User: A glycine in a target loop, with no side chain to cover its backbone, lies against my 92-residue minibinder. The target is an alcohol dehydrogenase from Mycobacteriales.

Target sequence: MIAAVIPEFGRMKVREVDDPQLSGSTDVIVKVAAAGVCRTDLETMSGGLVPAYGQPIFPYVAGHETTGWVEAVGSEVSVVAPGDPVLLHPLITCGLCDGCRAGRDMYCSNSRFPGVDATTWGGFAEYMLTGERAVVPLPGDADLVELAGFSDAGLTAYHAVKRLVPYLNPNGTVAVIGVGGVGHFAVQLLREMTSCTVIALDVDSARAQLGEQLGAHASFHGPIETLLESVLELTNGGVDAVMDCASGGSQSVTPLDFVRKGGTVSLVGGGASLNVDTLSAVVKEITIVTNLVGTYTELQELIGMQRSGLRSLHTTFPLSDTTEALHALTTGSVAGRAVLVP

Starting binder: GLSEEEVEELRRYLTPERAERVLRELRRQAEASGDPIDELIYRFLEGAQAAARTPEEEVDAQVRTLEYWAEEFPDEPVVQAALEQLKEEARQ

This is the structural model for those sequences.
Amino acid sequence: MIAAVIPEFGRMKVREVDDPQLSGSTDVIVKVAAAGVCRTDLETMSGGLVPAYGQPIFPYVAGHETTGWVEAVGSEVSVVAPGDPVLLHPLITCGLCDGCRAGRDMYCSNSRFPGVDATTWGGFAEYMLTGERAVVPLPGDADLVELAGFSDAGLTAYHAVKRLVPYLNPNGTVAVIGVGGVGHFAVQLLREMTSCTVIALDVDSARAQLGEQLGAHASFHGPIETLLESVLELTNGGVDAVMDCASGGSQSVTPLDFVRKGGTVSLVGGGASLNVDTLSAVVKEITIVTNLVGTYTELQELIGMQRSGLRSLHTTFPLSDTTEALHALTTGSVAGRAVLVP
Amino acid sequence: GLSEEEVEELRRYLTPERAERVLRELRRQAEASGDPIDELIYRFLEGAQAAARTPEEEVDAQVRTLEYWAEEFPDEPVVQAALEQLKEEARQ
Repeated sequence: MIAAVIPEFGRMKVREVDDPQLSGSTDVIVKVAAAGVCRTDLETMSGGLVPAYGQPIFPYVAGHETTGWVEAVGSEVSVVAPGDPVLLHPLITCGLCDGCRAGRDMYCSNSRFPGVDATTWGGFAEYMLTGERAVVPLPGDADLVELAGFSDAGLTAYHAVKRLVPYLNPNGTVAVIGVGGVGHFAVQLLREMTSCTVIALDVDSARAQLGEQLGAHASFHGPIETLLESVLELTNGGVDAVMDCASGGSQSVTPLDFVRKGGTVSLVGGGASLNVDTLSAVVKEITIVTNLVGTYTELQELIGMQRSGLRSLHTTFPLSDTTEALHALTTGSVAGRAVLVP
Repeated sequence: GLSEEEVEELRRYLTPERAERVLRELRRQAEASGDPIDELIYRFLEGAQAAARTPEEEVDAQVRTLEYWAEEFPDEPVVQAALEQLKEEARQ
């Protein structure tokens, strides 16, 4: 098969590799229709995930947002058959630990994270090996290219909004920092799932305006210091909650500065340090919420929300152009999600 | 990219200490510019160097990474500047 292979940190090569083989009785091989590209894939290439997942066994294949058709199934697979269209949950879970039994896929003590975990190959290929527990069956008419971004970016945003709702008042205000691959879902989901006023924030004017097109009531663009000034002026002292989808902040401005006294900060994703002056946080009685992916059931719920007009904005690249997709993501020249098509 | 003669010159005369000076300068340039491509290239070189098991592997990893990126994105100024800095260090 053809795959976008990481032979060592800092490089990627599109080349022929061996096809995946069934080995476990619950294994599923997927013919990839589309694979979403995320900033996490840049961390995989750079070695930025080594503290979390250890040193990769090279060659490695990234990609954790995959749709496709079932190619082959192990002898005990019952939920899908060859030819079925599917969306992959990012995690392959064990089903037997306390996290799995509680329906908390992200808490699985024996999970694999294909394309992220440094050992399990992901979706930047023509075929991908996964497990039955990660496979979400789709209707035969599903748009597999549009649905790729739902697998992680959409799921992460949905999970984060659900965790934020208990902290929100019906007429409250919520700012979304970063209207990118995750943030463009977050804006839409806040509008669908809450009655809050939504404020879209981005350094880029086109991405901020995209937030309004997707349902935000206001948008601001510019450096984070300018974004903070605009939010404080509009709200007379801060929003009720902020969703940080950009790992935003500077030495002088953090996501905590955007919220009013008693406000909530939702951290969506990683890749930066957050330095908190504890007295400043205590005086404001701030709540900080972190978010990790979402559950299998939440992914099923999210797919069902397409009926409300939820969109995955995307730009497609052939698999042979994986490096161009990563470059476009880095420059911010992609609205929503970059998506690879084998 | 690099000619066969330039690759041979780098392999023969580029020391790990000189290669490390280039990496530190690229880091300073990325921090000063705030350009996301400058930061990306620096982080890829840092990751490739950190994975090397010997000082010779550190130099070779930087050369391979920059040679690859020079082929993929020949118009990126940071890649061309990094190659020129490596050549300059090798000539000393």

Reply: That is target G10, which meets binder helices 3 and 4. All structures and binding effects here are computed, not measured. Each mutant is compared with the parent, the best design so far, and replacements always refer to the binder.

User: Does K87R gain or lose affinity?

Reply: It is predicted to lose a great deal. K87, in helix 5, has no steady target contact and arginine keeps its charge, yet the mutant has no reliable placement. The contacts don't explain this.

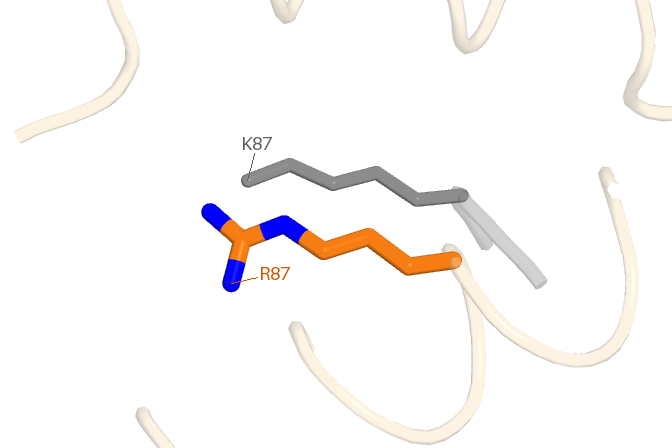
K87R, with no target residue near enough to draw; close-ups show old side chains gray, new ones orange and target residues blue. In every panel, a dashed line is a polar contact in that particular model; the text counts only contacts that most of the models share.

User: A48W and the parent bind about equally. True or false?

Reply: False; predicted binding is far worse. A48, in helix 3, just grazes target F9. Tryptophan leaves the docking uncertain, perhaps because its bulky rings don't fit there.

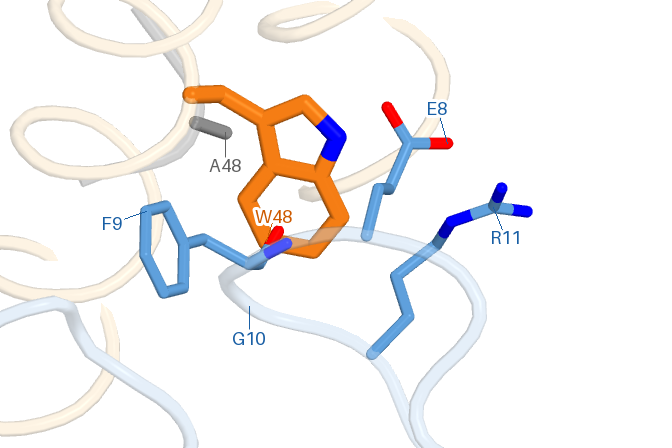
A48W, overlaid on the parent's pose, beside target E8, F9, G10 and R11.

User: What is the verdict on T65K?

Reply: A steep predicted decline. T65, in helix 4, rests against target G10. With lysine no convincing complex forms; a long, charged side chain probably suits this close approach poorly.

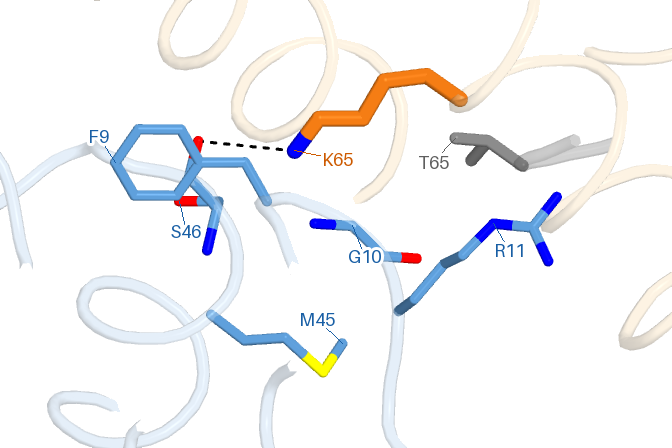
T65K with target F9, G10, R11, M45 and S46.

User: Can I order E39R without losing binding?

Reply: No, binding is expected to drop. E39, in helix 3, makes no lasting target contact, but reversing its charge leaves the binding mode unclear. The contacts offer no reason.

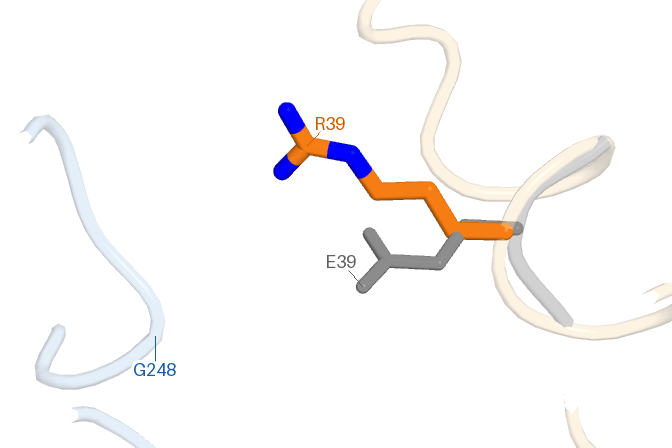
E39R near target G248.

User: Would R18N+E39R lose grip?

Reply: Yes, its modelled grip loosens greatly, with no dependable pose. R18, in helix 2, also lacks steady target contacts. The fall exceeds that of E39R alone, suggesting that R18N adds harm, though the contacts don't show how.

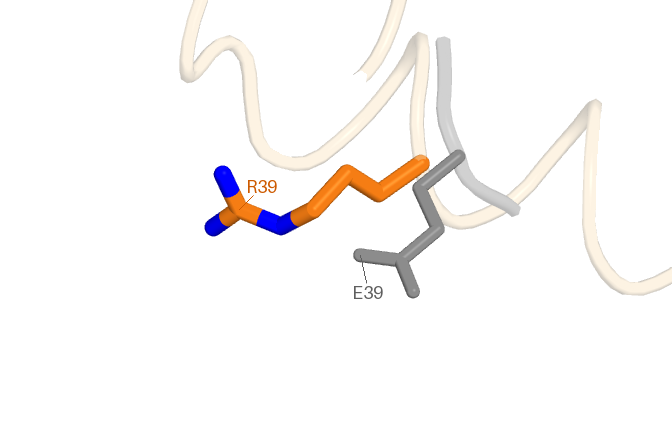
E39R in the double mutant, with no target residue within drawing range.

User: Does E76Y bind more tightly or more loosely?

Reply: Far more loosely, by prediction. E76, in a binder loop, hydrogen-bonds to target H327. Tyrosine gives no trustworthy docking, plausibly because its ring and hydroxyl cannot stand in for the carboxylate.

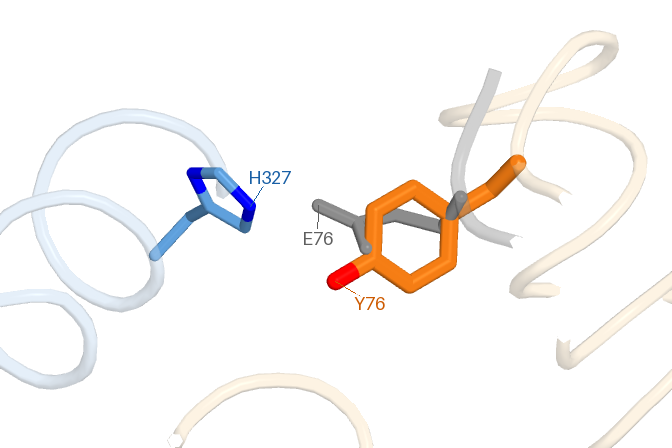
E76Y beside target H327.

User: What happens to affinity with Q29R?

Reply: Predicted affinity rises, and this mutant becomes the parent. Neither glutamine nor arginine at this helix 2 position touches the target consistently, so the contacts leave the gain unexplained.

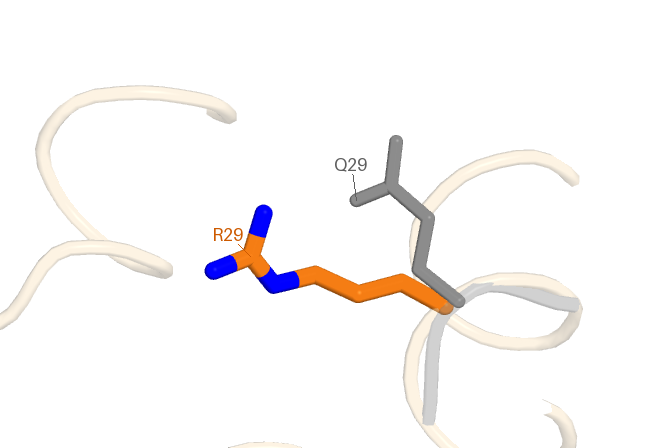
Q29R, with no target residue close enough to show.

User: Is it true that R64M binds about as well as the parent?

Reply: True, the predictions are about equal. R64, in helix 4, forms a salt bridge with target E8 and lies against the like-charged target R11. Methionine gives up the bridge but keeps the R11 packing, while binder Y68 gains packing against target T323. Lost attraction and relieved repulsion may cancel. The parent keeps R64.

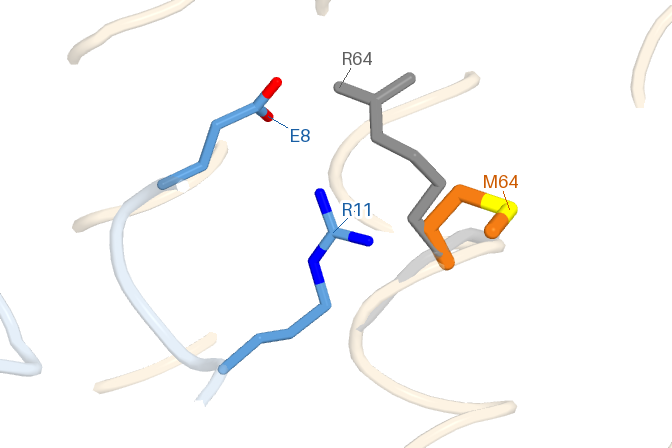
R64M with target E8 and R11.

User: How would you sum up T65V+V79I?

Reply: A predicted improvement, and both replacements carry forward. V65 sits against target G10 as threonine did, and binder Y68 picks up packing with target T323. Position 79, in helix 5, has no steady target contact before or after. Valine keeps threonine's compact shape without the hydroxyl, which may suit a spot that rejects lysine, but neither replacement can be credited alone.

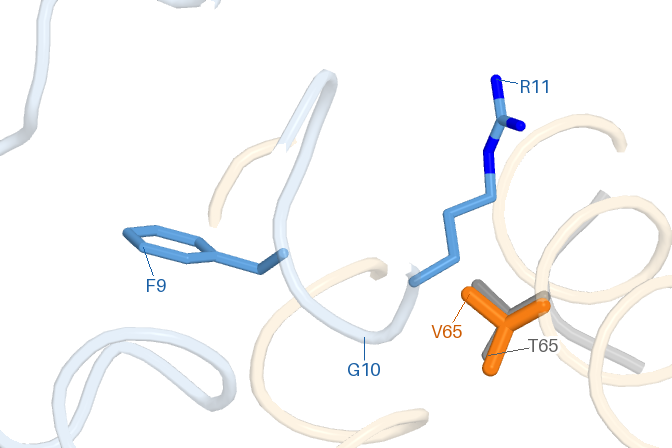
T65V with target F9, G10 and R11.

User: Is F44M safe to order, as far as binding goes?

Reply: Yes, binding is expected to improve, making this the new parent. F44, in helix 3, packs against target G10, M45 and S46. Methionine keeps these and reaches target L42, while binder Y68 and W69 now meet target M45. A flexible chain may let the surfaces settle together better than a rigid ring does, outweighing a lost salt bridge between binder R43 and target E43.

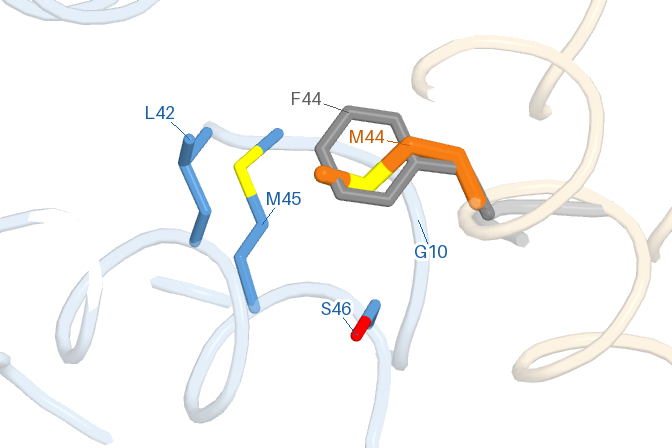
F44M among target G10, L42, M45 and S46.

User: Would Y68M loosen the grip?

Reply: Yes, sharply, in the prediction. Y68, in helix 4, lies across target R11, M12, M45 and T323, and hydrogen-bonds to T323. Methionine has neither the broad ring nor the hydroxyl, which probably explains why no clear binding mode remains.

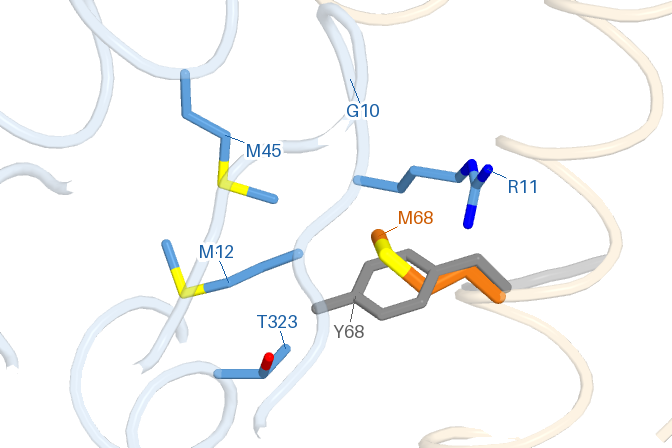
Y68M, superimposed on the parent's pose, with target G10, R11, M12, M45 and T323.

User: Is A61N+F73S tighter or looser than the parent?

Reply: Much looser, as modelled, and its placement is unreliable. A61, in helix 4, only brushes target E8, whereas F73, in a binder loop, covers target T323, E324 and H327. Trading that ring for a small polar serine is a plausible cause, but asparagine could also contribute.

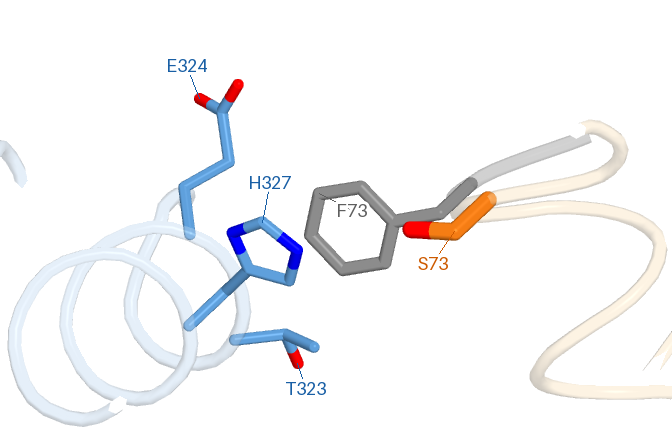
F73S, laid onto the parent's pose, with target T323, E324 and H327.

User: Does R43I+R64Y gain or lose affinity?

Reply: It loses heavily in the prediction, with no credible docking. R43, in helix 3, lightly touches target S46, while R64 pairs with target E8 and leans on target R11. Since R64M tolerates losing that salt bridge, tyrosine's rigid bulk or the isoleucine is a likelier cause; this mutant cannot separate them.

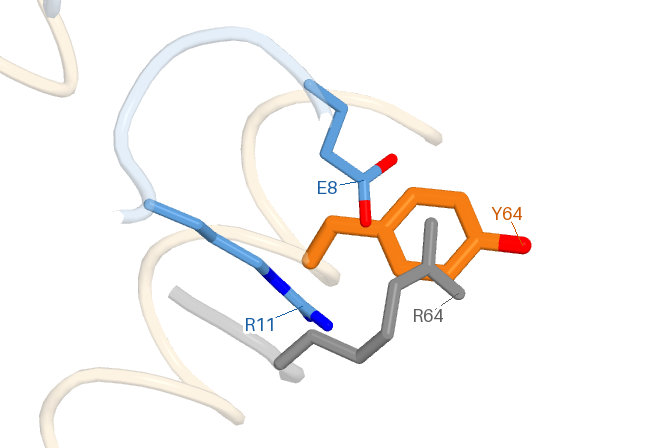
R64Y beside target E8 and R11.

User: L40V binds about like the parent. True or false?

Reply: False; computed binding is far weaker. L40, in helix 3, presses against target T330. With valine the pose becomes uncertain, perhaps because it is too short to reach or, being branched near the backbone, suits the helix less well.

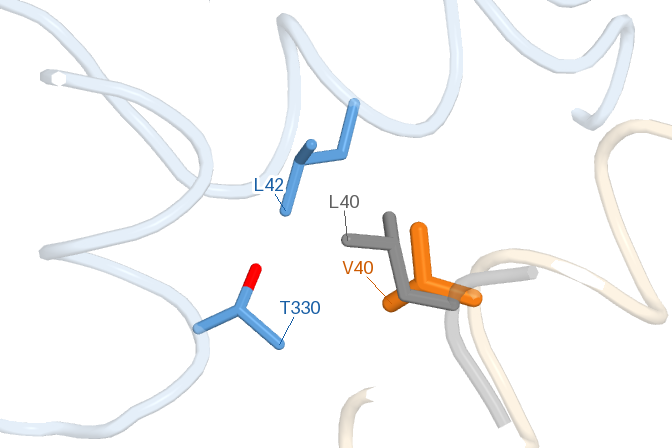
L40V, placed on the parent's pose, with target L42 and T330.

User: Which design is best overall, and what does this target want?

Reply: The best carries Q29R+F44M+T65V+V79I. Its predicted binding is far better than the starting design's, and its interface is modelled with confidence.

Final binder: GLSEEEVEELRRYLTPERAERVLRELRRRAEASGDPIDELIYRMLEGAQAAARTPEEEVDAQVRVLEYWAEEFPDEPVIQAALEQLKEEARQ

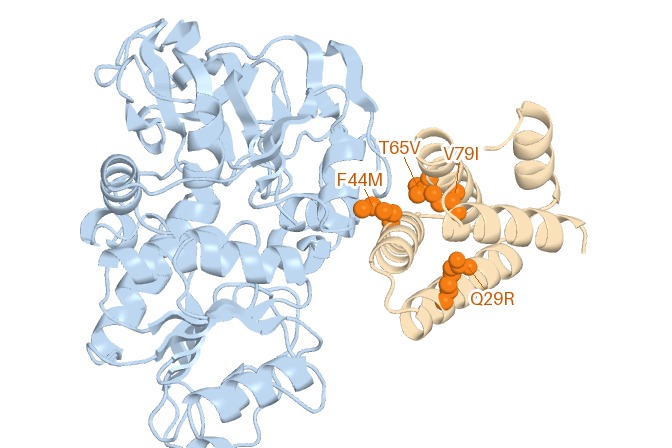
The whole final complex, target pale blue and binder pale orange, with side chains that differ from the start as orange spheres.

Around target G10 and M45, the predictions favor flexible, nonpolar methionine at binder position 44 and a compact residue at 65, valine in the best design. They favor keeping Y68, whose ring spans the site and whose hydrogen bond reaches target T323. Binder W69, which hydrogen-bonds to the G10 backbone, and A51, against target F9, also contribute contacts but are untested.

Along the target helix from T323 to T331, the predictions favor keeping the binder's leucine at 40, carboxylate at 76 and probably the aromatic ring at 73, with untested P36, I37 and E72 packing alongside. Binder position 64 accepts arginine or methionine, so its salt bridge appears optional. Arginine at 29 helps without a steady contact.

The predictions disfavor great bulk at binder position 48, lysine at 65, and trimming Y68 or L40. They also disfavor E39R and K87R, so a position without target contacts is not automatically free to change.